# Mutating a minibinder against a Halomonadaceae cation transporter

The target was a cation transporter from Halomonadaceae, possibly just one domain of it.

Target sequence: MELQQLRRAVREQADLEIHVVRHTGSQLYQVECLPTDGESQLLRRSGKPKLYRSLDAAEDDLRQAGVHRAWLVHQVPNDEVVGRPPNYHHPLTSRIPLSF

Starting minibinder: NNFYYYLYIMAQAFAEFIIEELNDLIDKIEYYLENKDELSEFKIKRIERRFKILEEEFEKQHRKFPIPIFIVYRYYALKREFKIKIKKLRKLL

Predicted structure:
């Protein structure tokens, strides 16, 4: 999803969930858009995933698109841990509520 | 027992994630202390809002899961540093 399309997507999809993702060992953030129906998409600029050097920069773009809440998500570096029990609950979610 | 080991790893990772965000927030205060012309009430309030959320999330995590003591000590050191530096920053306005 291109950044210029985000404002329209936010207006048209009331249930669009927005994640700001920070990768372990970096100070870079990406924005992931999670529709209720369909696959998640990275926010892009000129066909490439847009990288933000600060959380404030990501929030500023999101605010301009009409997004005022999101989740800050940490991407865990070791996803190779296998054997999560089927009744394993929350909390894999390493997410912080953002309001801006 | 892989399940409990996994829980400890994830709880520690989330606590460390919050610590990273707290460090970045303190670095931002230090930037504004050296670049006063870029400071505004909006920017201070944004920093304070961010700190409040990070504080709430760390303390919520600590109530739910054991967090290694060196991370807890680091959190309280950063919390104290924030309180000192944010007051210093507000005096510049």
């Amino acid at each position: 999803m291109e950044l210029q399309q985000l404002r329209r997507a936010v207006r048209e999809q009331a249930d669009l969930e927005i994640h700001v993702v920070r990768h372990t060992g970096s100070q870079l953030y990406q924005v992931e858009c999670l529709p209720t129906d369909g696959e998640s998409q990275l926010l892009r600029r000129s066909g490439k995933p847009k990288l933000y050097r600060s959380l404030d920069a990501a929030e500023d773009d999101l605010r301009q698109a009409g997004v005022h809440r999101a989740w800050l998500v940490h991407q865990v570096p070791n996803d190779e841990v296998v054997g999560r029990p089927p009744n394993y609950h929350h909390p894999l979610t390493s997410r912080i509520p953002l309001s801006f | 027992n892989n399940f409990y080991y996994y829980l400890y790893i994830m709880a520690q990772a989330f606590a460390e994630f919050i610590i990273e965000e707290l460090n970045d927030l303190i670095d931002k205060i230090e930037y504004y202390l050296e670049n006063k012309d870029e400071l505004s009430e909006f920017k201070i309030k944004r920093i304070e809002r961010r700190f409040k959320i990070l504080e709430e999330e760390f303390e919520k995590q600590h109530r739910k899961f054991p967090i290694p003591i060196f991370i807890v000590y680091r959190y309280y050191a950063l919390k104290r540093e924030f309180k000192i530096k944010i007051k210093k920053l507000r005096k510049l306005l």

All structures and binding outcomes described here were computed, not measured.

## Candidate 1

The first mutation was R to N at position 50, in the binder's second helix. R50 had rested against the target's L55 and formed salt bridges with its D56 and E59.

Predicted affinity fell sharply, and the starting design remained the running best. The variant could not be placed reliably on the target. Asparagine is short and neutral, so it probably could neither reach those carboxylates nor balance their charge.

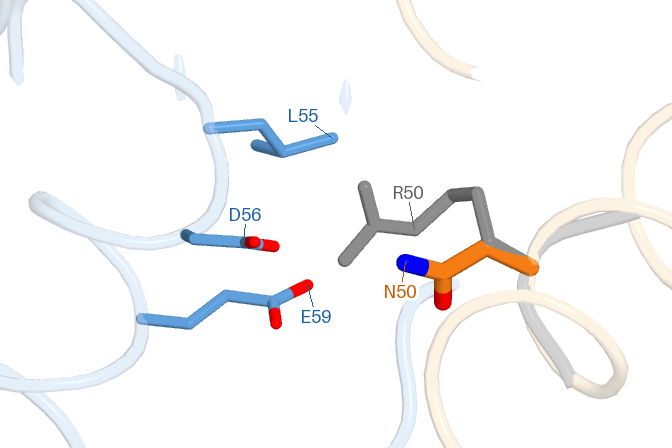
R to N at position 50, overlaid on the earlier pose near target L55, D56 and E59, with the old side chain gray, the new one orange and target residues blue. Each close-up shows one of several predicted models, with close polar atoms joined by dashes; only those that persist from model to model count as bonds in the text.

## Candidate 2

In the binder's first helix, L to I at position 7 altered a residue that only grazed the target's P91.

Predicted binding was essentially unchanged, and the mutation was not kept. I7 brushed target L92 instead, while binder Y6 lost contact with target V81. Exchanging similar hydrophobic residues at the edge of the interface apparently mattered little.

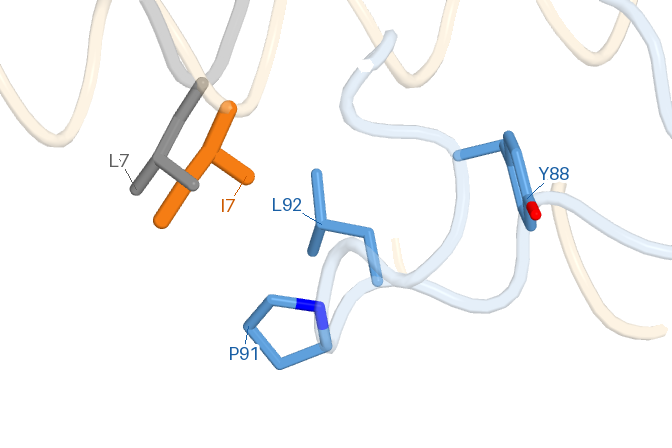
L to I at position 7, with target Y88, P91 and L92.

## Candidate 3

This candidate combined E to Q at position 20, E to Q at position 21, D to H at position 24 and R to Y at position 46. Binder E20, E21 and D24 had all paired with the target's R22, and E21 had also hydrogen-bonded to target Y29 and lain against Y29 and L72. Binder R46 had bridged to target D56, E59 and D60, close to the like-charged R63.

The set was predicted to impair binding severely and was discarded. No dependable pose emerged. Stripping complementary charges from both helices was a plausible cause, though no single mutation could be blamed.

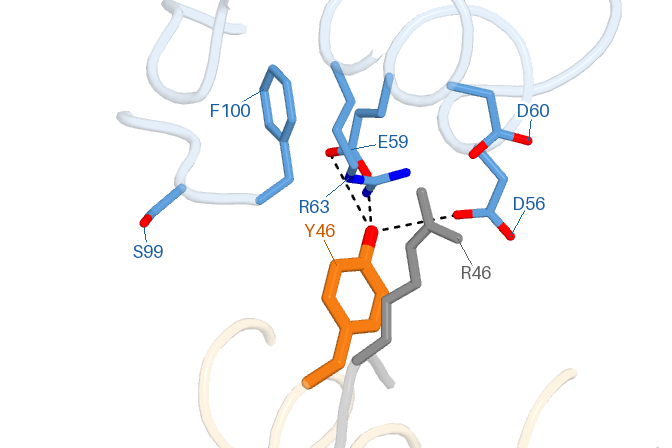
R to Y at position 46, with target D56, E59, D60, R63, S99 and F100.

## Candidate 4

Next came E to H at position 21 alone, replacing the glutamate that contacted target R22, Y29 and L72.

This mutation was predicted to improve binding, and the candidate became the running best. H21 gave up the salt bridge to R22 but kept the hydrogen bond to Y29 and the packing against L72. Elsewhere, binder F42 settled against target R63. A largely neutral polar side chain may have suited this site because it could hydrogen-bond without holding a charge beside a leucine.

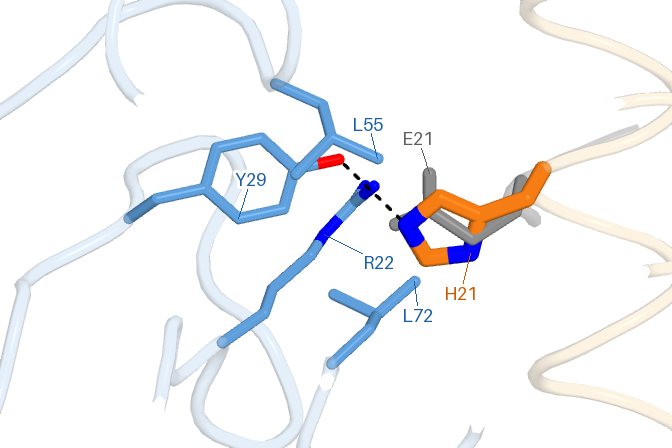
E to H at position 21, with target R22, Y29, L55 and L72.

## Candidate 5

H to Q at position 21 replaced the new histidine, which was hydrogen-bonded to target Y29 and touching L72.

Predicted affinity held about level, so the running best kept histidine. Q21 reproduced both interactions, and binder M10 picked up target V76. Glutamine is also neutral and polar, and it seemed able to do the same job in this setting.

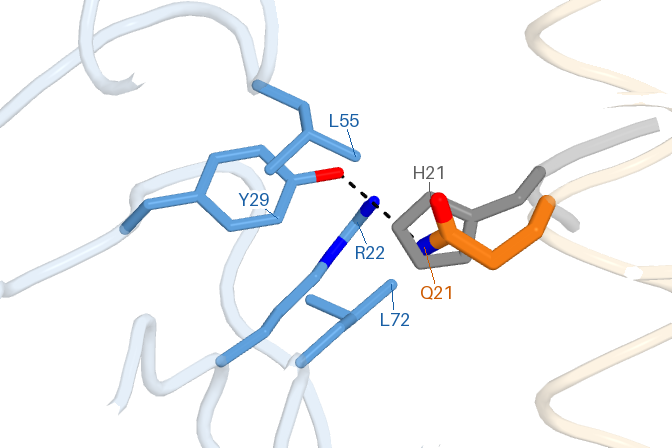
H to Q at position 21, with target R22, Y29, L55 and L72.

## Candidate 6

F to V at position 17 changed a first-helix residue nestled among the target's strand residues R22, L72, V73, H74 and I96.

The mutation was expected to hurt and was dropped. V17 reached only H74. Binder H21 switched its hydrogen bond from target Y29 to H74, while binder D24 lost target R22 and binder E57 lost target I96. Valine was probably too small to span the surface that the phenyl ring had covered.

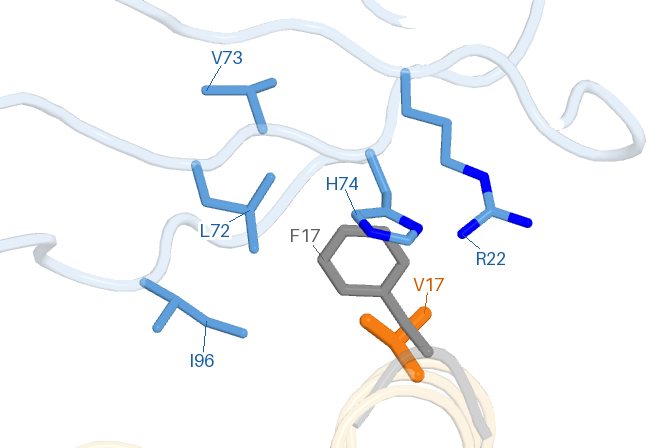
F to V at position 17, with target R22, L72, V73, H74 and I96.

## Candidate 7

The mutations here were F to L at position 3, F to R at position 17, D to G at position 24 and E to D at position 57. Binder F3 had skimmed target G83, and F17 had covered the strand patch around L72. D24 had paired with target R22, and E57 had leaned on target I96 and P97.

Predicted affinity fell steeply, with no trustworthy pose, and the running best stood. Arginine at 17 would have put a positive charge on a largely hydrophobic patch beside R22. That made it a reasonable suspect, but its effect was not isolated.

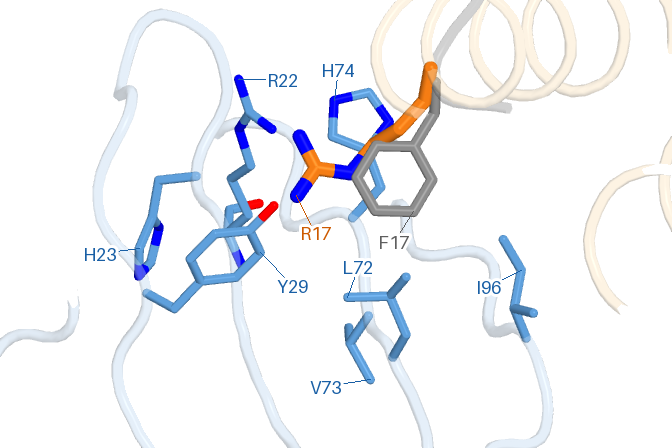
F to R at position 17, overlaid on the earlier pose near target R22, H23, Y29, L72, V73, H74 and I96.

## Candidate 8

This candidate carried A to F at position 13, R to S at position 49, R to F at position 50 and E to V at position 57. Binder A13 had lightly touched target H74, as R49 had S99 and F100. R50 had engaged target L55, D56 and E59, and E57 had contacted I96 and P97.

Together they were predicted to diminish binding, and none was retained. F13 lay against target H74 and V76, and F50 against L55 and L98. S49 had no lasting contact, and V57 only brushed its former partners. Binder R46 gained target E59 but lost D56, and F42 left target R63. The added hydrophobic packing may have preserved a pose without making up for the lost salt bridges.

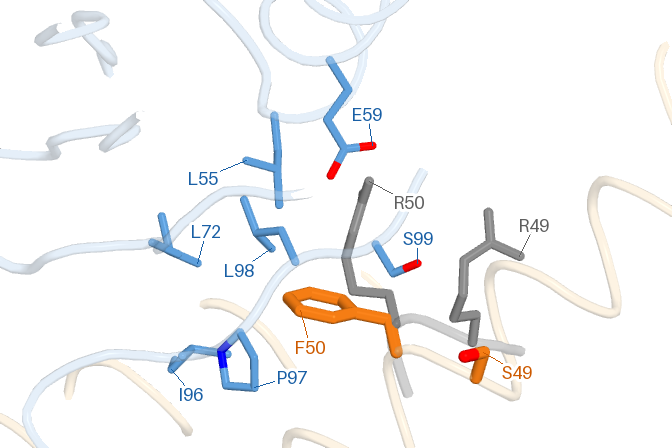
R to F at position 50 and R to S at position 49, with target L55, E59, L72, I96, P97, L98 and S99.

## Candidate 9

L to I at position 7 was tried again, now alongside H21. In this running best, L7 had no persistent contact with the target.

The mutation made no appreciable difference to predicted binding and was left out. I7 just reached target Y88, consistent with a peripheral position.

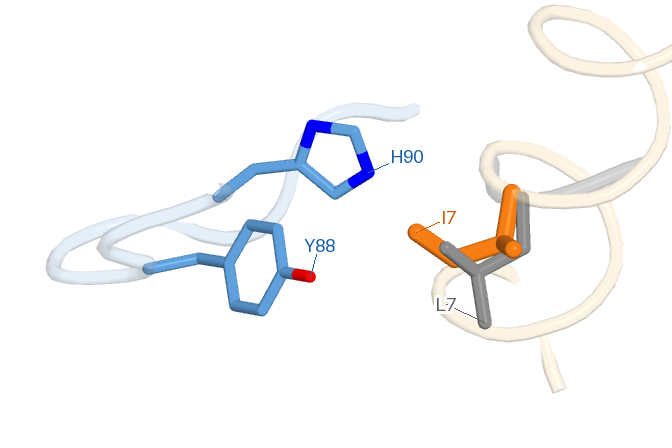
L to I at position 7, with target Y88 and H90.

## Candidate 10

I to A at position 53 shortened a second-helix side chain that had rested on target P97.

It was expected neither to help nor to hurt, so isoleucine stayed. A53 made only glancing contact with target I96 and P97. Binder M10 gained target V76, while D24 lost target R22 and E57 lost P97. Packing on this proline apparently contributed little.

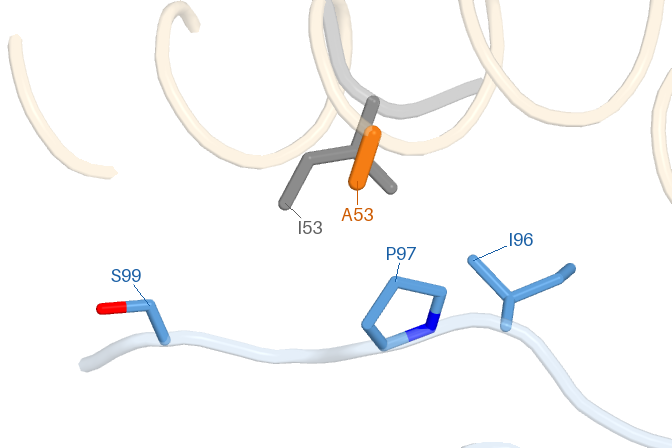
I to A at position 53, with target I96, P97 and S99.

## Candidate 11

E to G at position 20 removed a first-helix side chain that, in the running best, made only slight contact with target R22.

A large fall in predicted affinity followed, and E20 was retained. G20 made no stable contact, and binder H21 lost its hydrogen bond to target Y29. These small changes did not readily explain so large a loss. Glycine may have destabilized the helix, or the negative charge may have mattered even without close pairing.

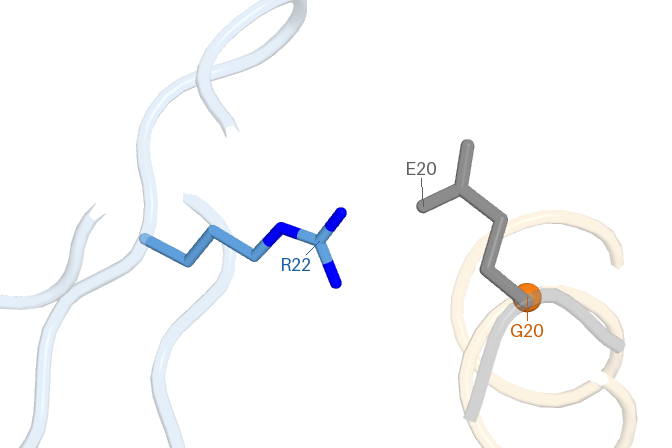
E to G at position 20, with target R22.

## Candidate 12

N to L at position 2 and Y to I at position 6 came together with H to W at position 21 and R to S at position 50. Binder N2 and Y6 had lain against a target loop, N2 at V82 and G83 and Y6 at Y88. H21 had contacted target Y29 and L72, and R50 had engaged L55, D56 and E59.

The combination was expected to hurt badly and was set aside. Its position on the target was uncertain. Losing R50 could have been enough, judging by candidate 1, although the other mutations may have contributed.

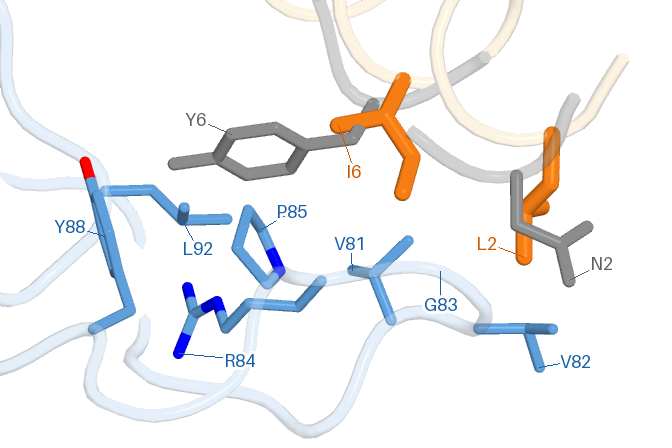
Y to I at position 6 and N to L at position 2, overlaid on the earlier pose near target V81, V82, G83, R84, P85, Y88 and L92.

## Candidate 13

This set comprised M to L at position 10, A to K at position 13, F to Y at position 17 and F to Y at position 42. On the target, M10 had touched L92, A13 had grazed H74, F17 had covered the strand patch and F42 had leaned on R63.

It was predicted to impair binding greatly, leaving the running best in place. L10 moved to target H90, K13 brushed V76, and Y42 hydrogen-bonded to R63. Y17 kept only H74, and binder H21 again traded target Y29 for H74. Binder R46 gained interactions with target D56 and E59, while I53 lost P97. The resemblance to candidate 6 suggested that the added hydroxyl at 17 unseated the ring, though this was not tested alone.

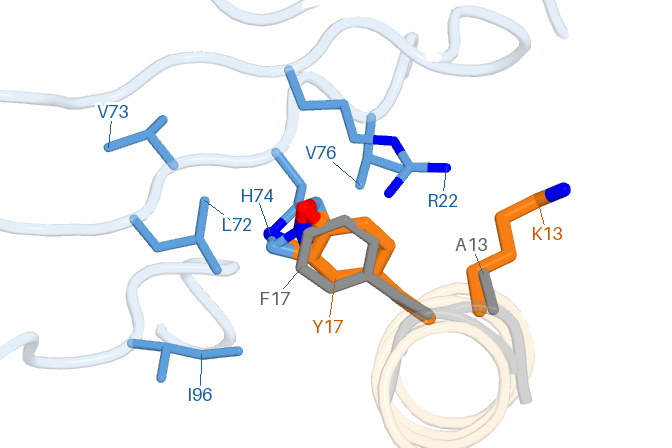
F to Y at position 17 and A to K at position 13, with target R22, L72, V73, H74, V76 and I96.

## Candidate 14

The mutations were A to S at position 13, N to Q at position 23, E to S at position 57 and K to E at position 64. Binder A13 had grazed target H74, and E57 had lain against I96 and P97. Neither N23 nor K64 had a lasting target contact.

Predicted affinity rose, and all four were carried into the new running best. S13 hydrogen-bonded to H74, S57 kept I96, and Q23 and E64 still had no steady partners. Binder M10 gained target V76, while D24 lost target R22 and I53 lost P97. The new hydrogen bond may have helped, as might removing a charge beside hydrophobic I96, but the credit belonged to the group.

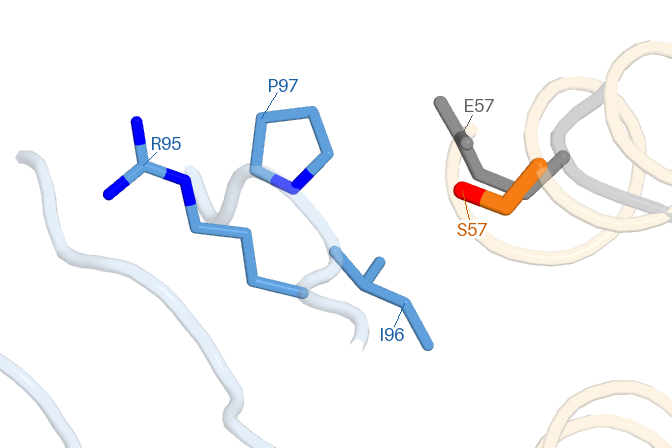
E to S at position 57, with target R95, I96 and P97.

## Candidate 15

H to Q at position 21 was repeated on the new running best, where H21 still contacted target Y29 and L72.

This time it was predicted to diminish binding, and histidine stayed. Q21 kept both interactions, and binder D24 regained target R22. However, binder S13 lost its hydrogen bond to target H74, F3 lost P85 and F17 lost V73. Glutamine may have shifted the first helix slightly, which could have cost more once S13 had a hydrogen bond to lose.

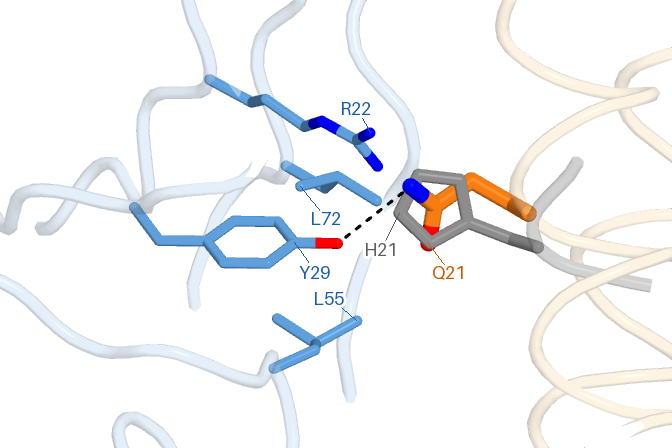
H to Q at position 21, with target R22, Y29, L55 and L72.

## Candidate 16

This candidate joined F to L at position 3, H to N at position 21, K to E at position 28 and F to L at position 42. Binder F3 had rested on target P85, H21 on Y29 and L72, and F42 on R63. K28 had formed a salt bridge with target D56.

Predicted affinity fell a long way, and the mutations were rejected. No credible pose was found. E28 might have repelled D56, and N21 might have been too short to reach Y29, but their effects could not be separated.

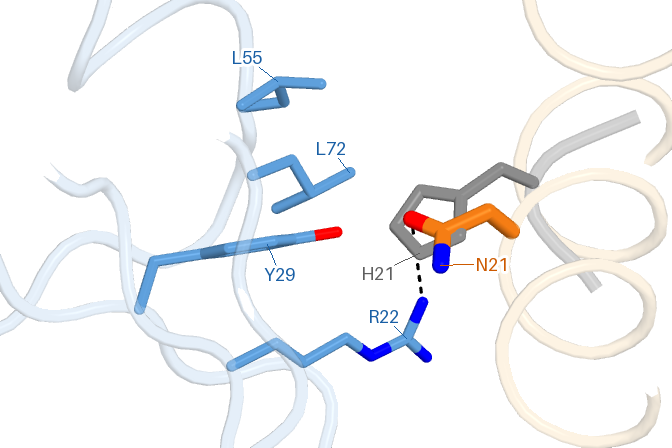
H to N at position 21, with target R22, Y29, L55 and L72.

## The final design

Candidate 14 was the best overall, with a confidently modelled interface and much stronger predicted binding than the starting design. It differed from the start by S13, H21, Q23, S57 and E64.

Final sequence: NNFYYYLYIMAQSFAEFIIEHLQDLIDKIEYYLENKDELSEFKIKRIERRFKILEESFEKQHREFPIPIFIVYRYYALKREFKIKIKKLRKLL

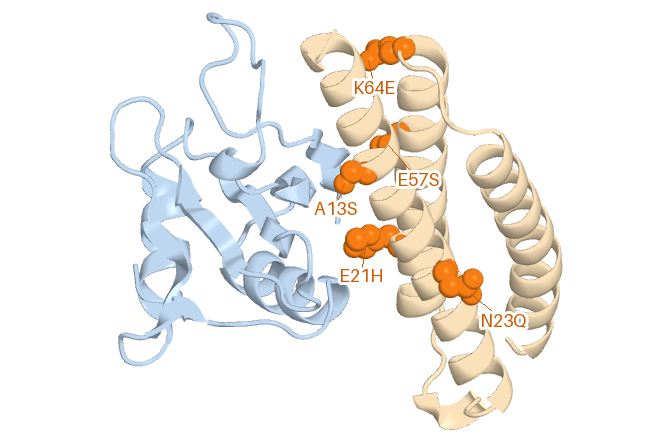
The final complex, with the target pale blue, the binder pale orange and the side chains that differ from the start as orange spheres.

## What the target wanted from a binder

On the target's strands, the predictions favored phenylalanine at binder position 17, covering R22, L72, V73, H74 and I96. Binder F14 packed beside it on target S94, R95 and I96, but was never varied. Binder F3, Y6 and M10 extended the interface over the target's loops, though none was tested alone.

Around that core, the predictions favored polar residues: histidine at 21 for target Y29 and L72, and glutamate at 20 near target R22. Small serines at 13 and 57 were supported only as part of a group.

Facing the target's acidic helix at D56, E59 and D60, they favored positive charge. The evidence was clearest for binder R50, while K28 and R46 were changed only in combinations. Positions 7 and 53 tolerated the hydrophobic substitutions tried.

The predictions argued against shrinking F17, putting glycine at 20 or removing the charge at 50. Less directly, they also disfavored polar or charged residues at 17 and an acidic residue facing target D56.